Researcher: The target is a helix-turn-helix transcriptional regulator from Bacillota, possibly just one domain of it.

Target sequence: MGVNRVKVARICKNLTQDEVSKLLGVTISTYNRKELGLVDFKREEVLRLAKILDLTLQDVNEIFFNNKLTDMLNKNQTA

Starting antibody Fv, with each chain numbered sequentially: VH: QVQLKESGPGLVAPSQSLSITCTVSGFSLTDASIHWVRQPPGKGLEWLGVIATDTLKHYNSALMSRLSINRDNSKSQVFLKLNSLQTDDTAIYYCARRRVTEKPGFDYWGQGTLVTVSA VL: DIQMTQSPASLSASVGETVTITCRASENIFKKLAWYQHKQGKSPQLLVYNADNLAEGVPSRFSGSGSGTQFSLKINSLQPEDFGSYYCQHTFGLRRTFGGGTKLEIK

This is the structural model for those sequences.
């Protein structure tokens, strides 16, 4: 579910897998496997990808963290 | 068959808000981004914004303080809202499809709807 | 924002002539450029995407070229149905910017 949203964002920005793979510093084959959900993106790759694809914090939370970042932030705000 | 159709108010007073609905058929909104474009009388095409997902959206920077785009995938509808209307917001408003494929052009457009902003 | 400068603003030509419309981007957009035809009273129609790929159903007398910041649309053997307005559009990213347009009139 969340990995398909990476593909949508990339395509809608008119970026090829080759272009994104170069920006992330991975091979196109490795990027393709990550975009298909066969291999996880590394934490640093998530950060770079969010900038490349102009993902919001909400997008990142939903796609890569299964919405669990919101739970952490809500707990910190209960003072 | 792919279709997009805009439905808007026709005539609106200045300072009010414009709401236009783009109803699509023949494809799912999950397979495309929807762009909005307008053409003022006697002028060229002006890109307004895009919605690709509920959170992946962008707006023309000159209009971004007044403009919002939302969608309801279950109804196959995309909504344009433009606040604080001025007479120079008079234009034909179009919605257009950009498929989630390697072809970035707007391959299908609605017929357009004229919105006149007049006191 | 990427600015698109299109020229000429208007152009008169006879049926059978070849015309060229140009478009300049304010920064490198590679080949991420589209061309549209817009006839009065109708919706715009995609002609070319990615600078030089002809859209489906578009006559082969239309062709696009260019890369980087300089782009052209060429119409060979102009037909009566080709008059109208033409717009370039950058397709670099989610945002779009149209050129100012070229009105093509038959002499």
């Amino acid at each position: 579910m969340g990995v398909n949203r990476v593909k949508v964002a990339r395509i809608c920005k008119n970026l090829t897998q080759d272009e994104v793979s170069k920006l992330l510093g991975v091979t196109i084959s490795t990027y393709n496997r990550k975009e298909l959900g066969l291999v996880d993106f590394k934490r640093e790759e998530v950060l770079r990808l969010a900038k490349i694809l102009d993902l919001t914090l909400q997008d990142v939370n939903e796609i890569f963290f299964n919405n669990k970042l919101t739970d952490m932030l809500n707990k910190n705000q209960t003072a | 068959q792919v279709q997009l159709k805009e439905s808007g108010p026709g005539l609106v007073a200045p300072s009010q808000s414009l709401s236009i609905t783009c109803t699509v058929s023949g494809f799912s909104l999950t397979d495309a981004s929807i762009h909005w474009v307008r053409q003022p009388p006697g002028k060229g095409l002006e890109w307004l914004g895009v919605i690709a997902t509920d959170t992946l959206k962008h707006y023309n920077s000159a209009l971004m303080s007044r403009l919002s785009i939302n969608r309801d995938n279950s109804k196959s509808q995309v909504f344009l809202k433009l606040n604080s209307l001025q007479t120079d917001d008079t234009a034909i408003y179009y919605c257009a499809r950009r498929r989630v494929t390697e072809k970035p052009g707007f391959d299908y457009w609605g017929q357009g709807t004229l919105v006149t902003v007049s006191a | 924002d990427i600015q698109m400068t299109q020229s000429p603003a208007s152009l008169s030509a006879s049926v059978g002539e070849t015309v060229t419309i140009t478009c300049r981007a304010s920064e490198n957009i590679f080949k991420k450029l589209a061309w549209y035809q817009h006839k009065q009273g109708k919706s715009p129609q995609l002609l070319v995407y990615n600078a030089d790929n002809l859209a489906e159903g578009v006559p082969s007398r239309f062709s696009g070229s260019g890369s980087g910041t300089q782009f052209s649309l060429k119409i060979n053997s102009l037909q009566p149905e080709d008059f109208g307005s033409y717009y370039c559009q950058h397709t670099f990213g989610l945002r779009r910017t149209f050129g100012g347009g070229t009105k093509l009139e038959i002499k």

Modeller: All structures and binding effects here are model predictions, and experiments might show something different.

Researcher: What does heavy L56N/V100I do?

Modeller: Heavy L56 rests against target A9, and heavy V100 against target V8 and I11. Together the changes give a large predicted loss, with no reliable pose. Either the new polar group or the extra bulk could disturb a hydrophobic fit.

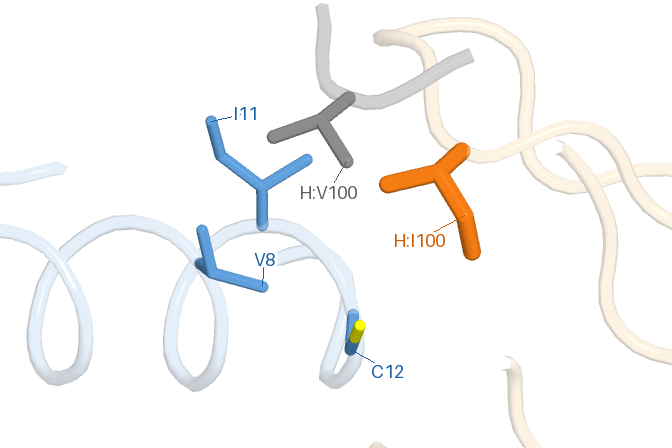
Heavy V100I near target V8, I11 and C12, with the old side chain gray, the new one orange and target residues blue. The close-ups each come from a single predicted structure, whose polar contacts are dashed; some don't hold up in repeat predictions, and the text doesn't count them.

Researcher: And light L94A?

Modeller: This CDR-L3 leucine lies against target C12 and K13. Predicted affinity is much higher, and the variant becomes the parent. Alanine keeps both contacts, while heavy R98 and the light G93 backbone gain hydrogen bonds to target N14. That asparagine loses a bond to light T91 and its contact with heavy P104. The smaller side chain probably lets the loops settle more comfortably.

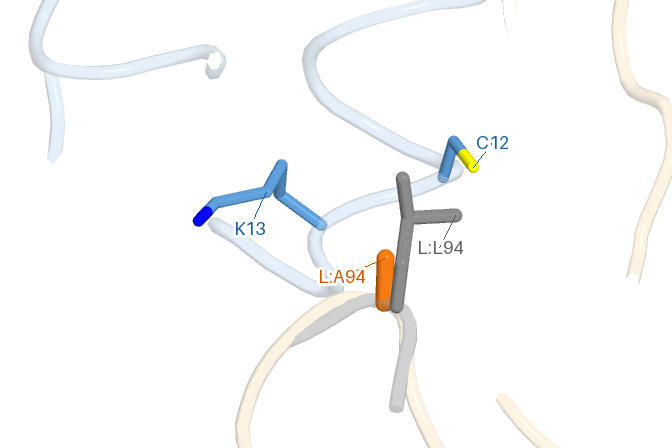
Light L94A beside target C12 and K13.

Researcher: How about heavy T30L/L56K?

Modeller: Heavy T30 has no lasting contact, while heavy L56 covers target A9 and C12. The predicted loss is large. Heavy L30 stays unengaged, and the lysine bonds to the target D54 backbone and forms a salt bridge with target D59. The pose shifts, and heavy A52 leaves target C12. The new polar contacts seem a poor trade for hydrophobic packing.

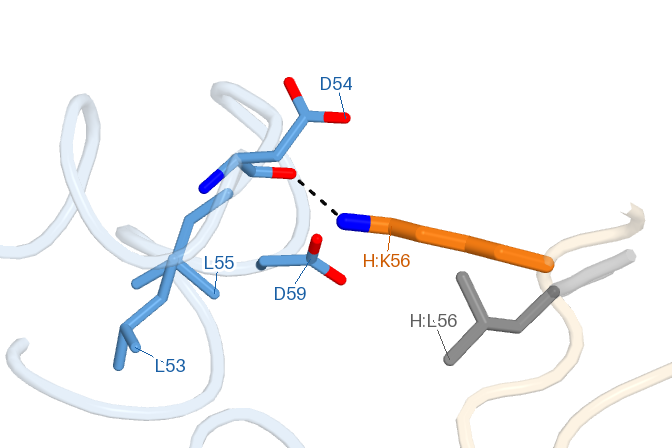
Heavy L56K with target L53, D54, L55 and D59, the old binder overlaid on the new pose.

Researcher: What happens with heavy E102D/light T91N?

Modeller: Heavy E102 forms a salt bridge with target R10 and touches target I11 and T16. The light T91 backbone bonds to target N14. Predicted affinity is about the same, so the parent stays. Aspartate keeps the bridge without the packing. Light N91 adds a bond to target N14, but heavy R98 and light G93 each lose one, perhaps cancelling any benefit.

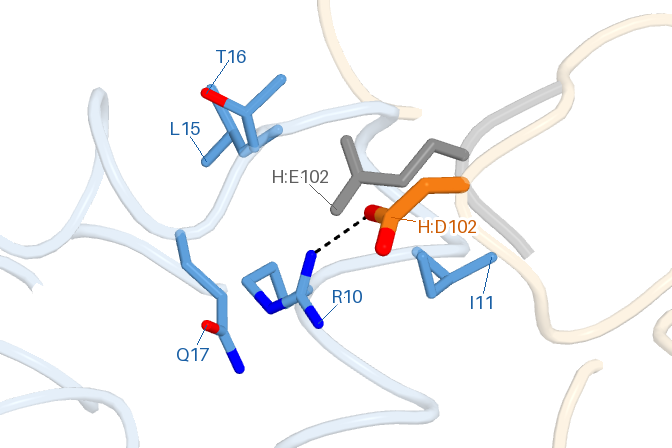
Heavy E102D among target R10, I11, L15, T16 and Q17.

Researcher: What about heavy V100P/light K32R?

Modeller: Heavy V100 sits against target K7, V8 and I11. Light K32 bonds to the target N14 backbone and pairs with target E19. The result is a large predicted loss, without a trustworthy pose. Proline may distort CDR-H3, or arginine may not fit where lysine does.

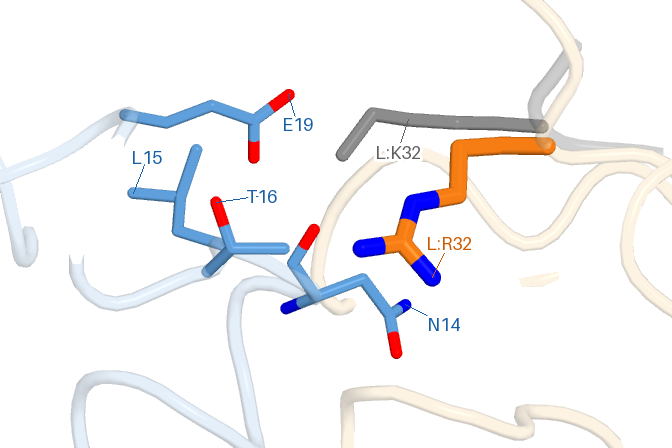
Light K32R near target N14, L15, T16 and E19, overlaid on the parent's pose.

Researcher: Suppose the changes are heavy V100A/light G93N?

Modeller: They replace that same valine and the glycine whose backbone bonds to target N14. Predicted affinity is lower. Alanine only grazes target K7 and I11, and light N93 loses the bond, merely brushing target C12 and K13. Both losses plausibly contribute, despite new bonds from CDR-H1 to target N4.

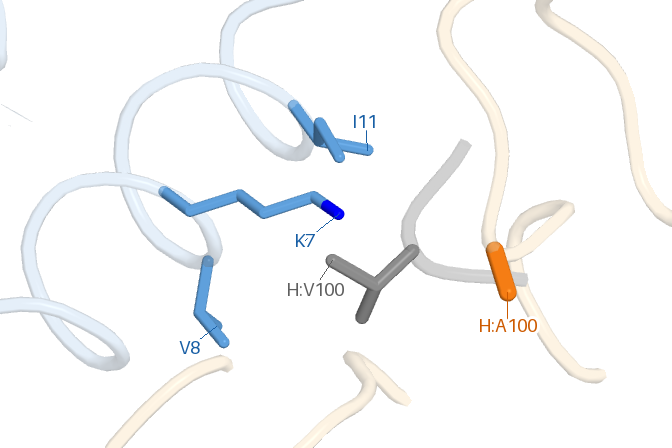
Heavy V100A facing target K7, V8 and I11.

Researcher: What does heavy L56N do alone?

Modeller: It removes the CDR-H2 leucine covering target A9 and C12. Predicted affinity falls sharply, and no dependable pose emerges. With the lysine variant, this suggests the site needs a hydrophobic side chain. It could also explain the first variant's loss, leaving heavy V100I unresolved.

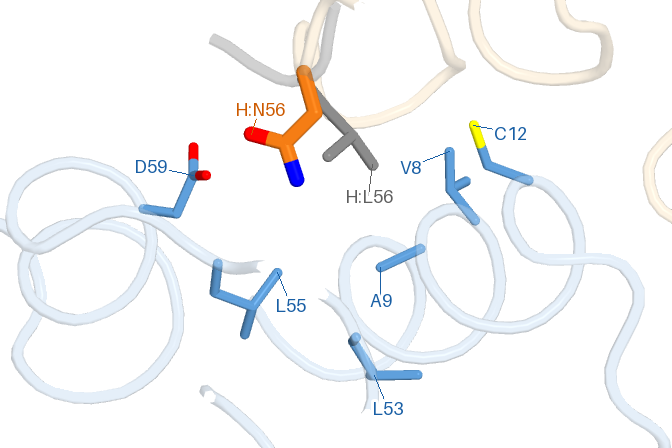
Heavy L56N amid target V8, A9, C12, L53, L55 and D59, overlaid on the parent's pose.

Researcher: And heavy R98K/T101Q?

Modeller: Heavy R98 lies against target I11 and bonds to its backbone and to target N14. Heavy T101 just skims target I11. A large predicted loss follows, and the pose is uncertain. Lysine keeps the charge but may not reproduce arginine's spread of hydrogen bonds, though the glutamine could also be responsible.

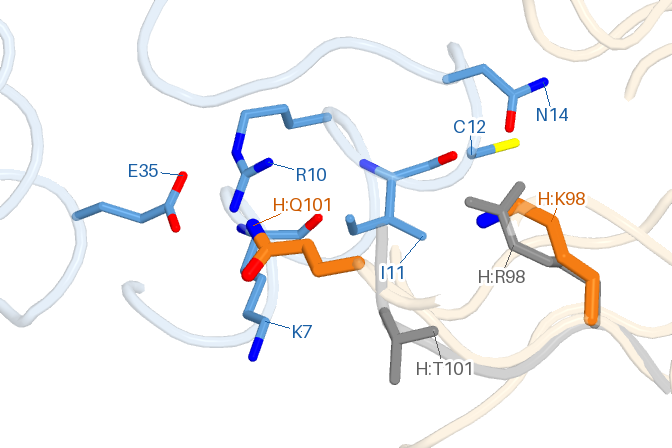
Heavy R98K/T101Q with target K7, R10, I11, C12, N14 and E35, overlaid on the parent's pose.

Researcher: How does heavy T101F/E102D fare?

Modeller: The threonine is at the edge of target I11, and the glutamate pairs with target R10. Predicted affinity is far lower, with no convincing pose. Since heavy E102D was tolerated alongside light T91N, the bulky phenylalanine is the likelier cause.

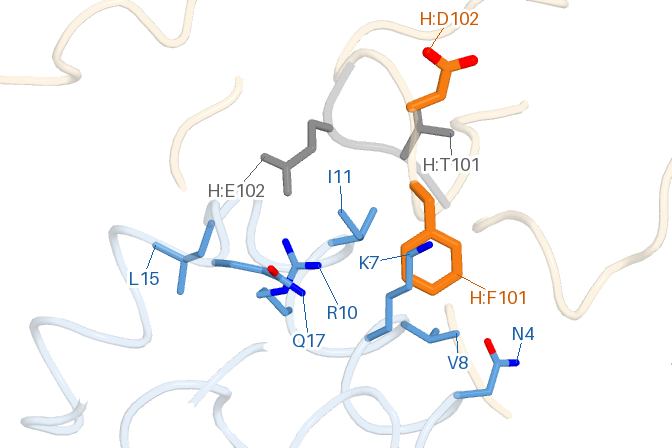
Heavy T101F/E102D near target N4, K7, V8, R10, I11, L15 and Q17, overlaid on the parent's pose.

Researcher: What about heavy T55I/light K32H?

Modeller: Heavy T55 touches target Q58 and bonds to target D59, while light K32 holds target N14 and E19. This brings a large predicted loss. Isoleucine lies against target Q58, D59 and E62 but has no hydroxyl to offer. Histidine keeps only a hydrogen bond to target E19. Both changes probably leave acidic groups less well partnered.

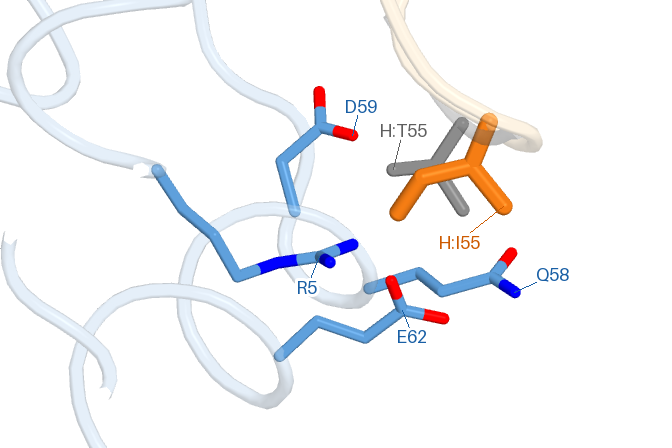
Heavy T55I beside target R5, Q58, D59 and E62.

Researcher: And heavy V50Y/light G93W?

Modeller: Heavy V50 scarcely reaches target C12, and light G93 makes its backbone bond to target N14. Predicted affinity drops. That bond survives and tyrosine meets target C12, but heavy A52 and light A94 lose contact with the cysteine. The added rings may crowd them out.

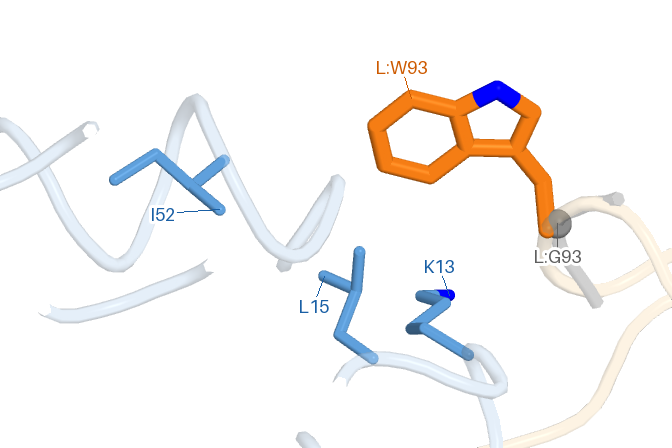
Light G93W near target K13, L15 and I52.

Researcher: What does heavy T101S do?

Modeller: The threonine has only its glancing contact with target I11. Predicted affinity is essentially unchanged, and the parent stays. Serine grazes the same residue, so the methyl group seems dispensable.

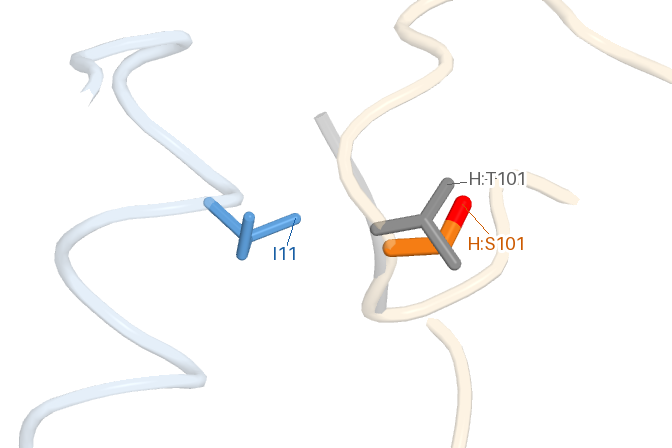
Heavy T101S next to target I11.

Researcher: How about heavy D54E/light F30K?

Modeller: Neither original residue contacts the target steadily. The pair gives a predicted gain and becomes the parent. Light K30 forms a salt bridge with target E19. Heavy E54 hardly touches target E62, but heavy T53 and T55 now bond to it. Either the added charge pair or better seating of CDR-H2 could be responsible.

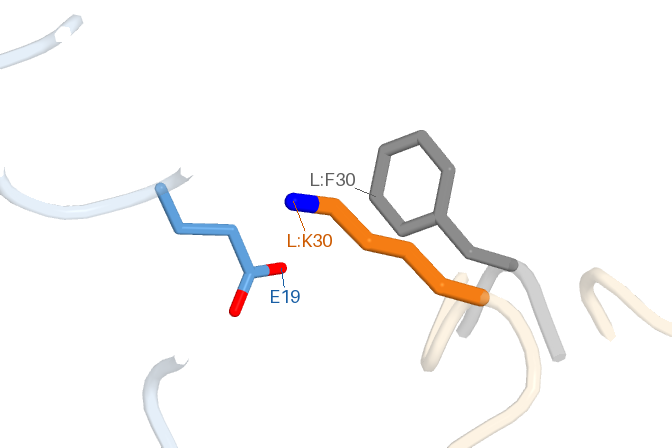
Light F30K with target E19.

Researcher: What happens with heavy T101L/E102W?

Modeller: Heavy T101 still skims target I11, and heavy E102 pairs with target R10. Predicted affinity is much lower. Leucine reaches target K7, but tryptophan finds no stable partner, and heavy T53 and T55 release target E62. Losing those bonds and the salt bridge probably outweighs new light chain bonds to target C12 and N14.

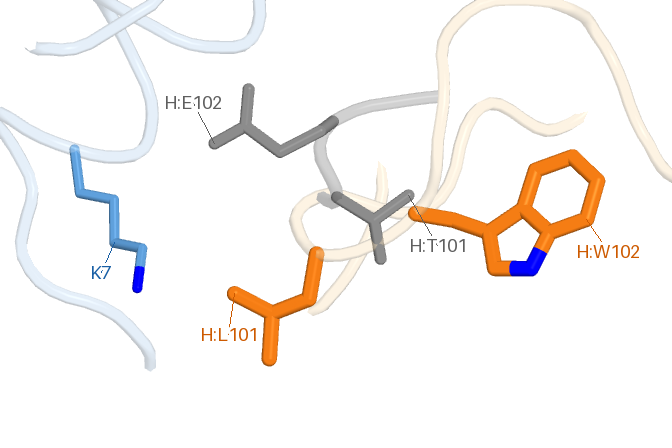
Heavy T101L/E102W near target K7, the old binder overlaid on the new pose.

Researcher: And heavy H58N/light G93F?

Modeller: Heavy H58 brushes target C12 and D54, and the light G93 backbone bonds to target N14. The outcome is a predicted loss. Asparagine makes no lasting contact, phenylalanine keeps the backbone bond, and heavy T55 stops packing against target E62. These small differences don't clearly explain it, though every variant replacing this glycine has fared worse.

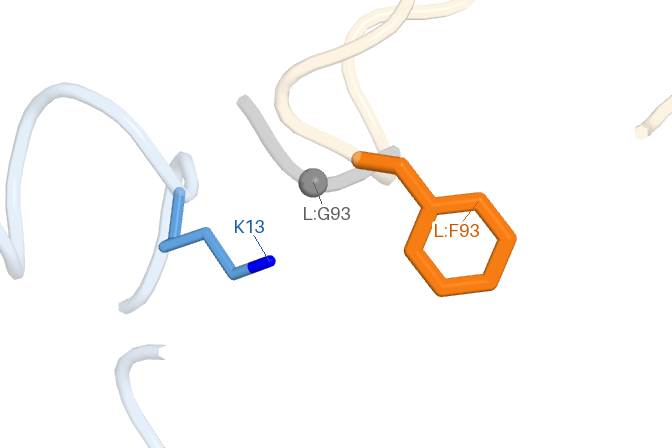
Light G93F beside target K13.

Researcher: What about light K30N/T91N?

Modeller: Light K30 pairs with target E19, and the light T91 backbone bonds to target N14. There is no clear change in predicted affinity, so the parent is kept. Light N91 again adds a bond to target N14 while heavy R98 and light G93 each lose one. Light N30 only grazes target E19, which suggests the lysine's salt bridge is not essential.

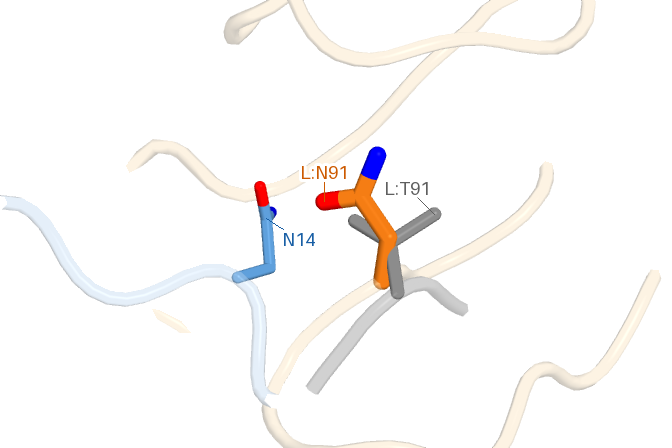
Light T91N with target N14.

Researcher: And heavy S33L/K57R?

Modeller: Neither starts with a steady target contact. Predicted affinity is higher, and this variant becomes the parent. Heavy L33 settles against target V8 and C12, while heavy R57 stays unengaged. Heavy T30 also reaches target V3, and the heavy L56 backbone bonds to target D59. Extra hydrophobic packing by the leucine is the likeliest reason, although the two changes are not separated.

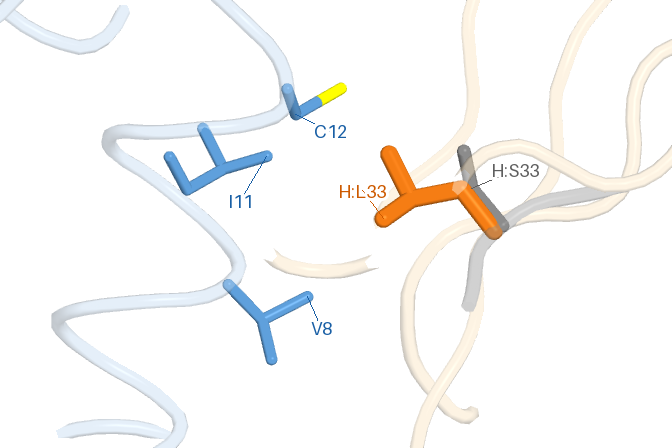
Heavy S33L facing target V8, I11 and C12.

Researcher: Which design is best overall?

Modeller: This one, carrying heavy S33L/D54E/K57R and light F30K/L94A. Its modelled interface is confident, with a large predicted gain over the start.

Final sequences: VH: QVQLKESGPGLVAPSQSLSITCTVSGFSLTDALIHWVRQPPGKGLEWLGVIATETLRHYNSALMSRLSINRDNSKSQVFLKLNSLQTDDTAIYYCARRRVTEKPGFDYWGQGTLVTVSA VL: DIQMTQSPASLSASVGETVTITCRASENIKKKLAWYQHKQGKSPQLLVYNADNLAEGVPSRFSGSGSGTQFSLKINSLQPEDFGSYYCQHTFGARRTFGGGTKLEIK

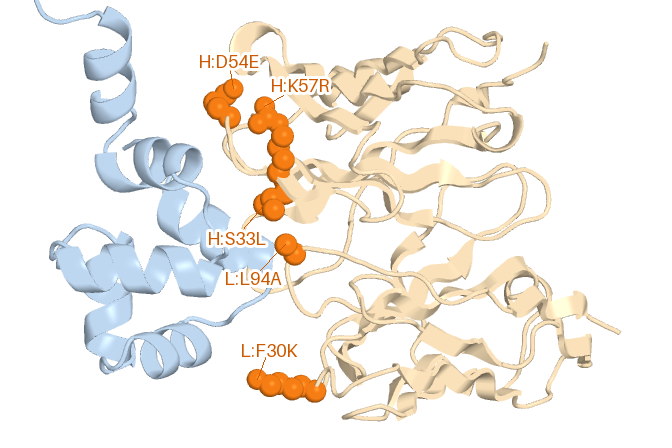
The final complex, with the target pale blue, the binder pale orange and changed side chains as orange spheres.

Researcher: So what does this target want from a binder?

Modeller: The predictions favor moderately sized hydrophobic side chains over target V8, A9, I11 and C12, supplied by heavy L33, L56 and V100. Beside target C12 and K13 they favor a small residue, alanine at light 94. The clearest single-change evidence is for heavy L56 and light A94, since most other positions change in pairs.

Around that patch, they favor matched polar partners. Heavy R98, light K32 and the backbones of light T91 and G93 hold target N14. Heavy T53 and T55 offer hydroxyls toward target D59 and E62. An acid at heavy 102 meets target R10, and light K32 meets target E19, with light K30 apparently optional.

They argue against polar residues at heavy 56 and, less firmly, against bulk at heavy 101, replacing light G93, or crowding target C12 with aromatic rings. A new contact seems to help little when it displaces the ones already there.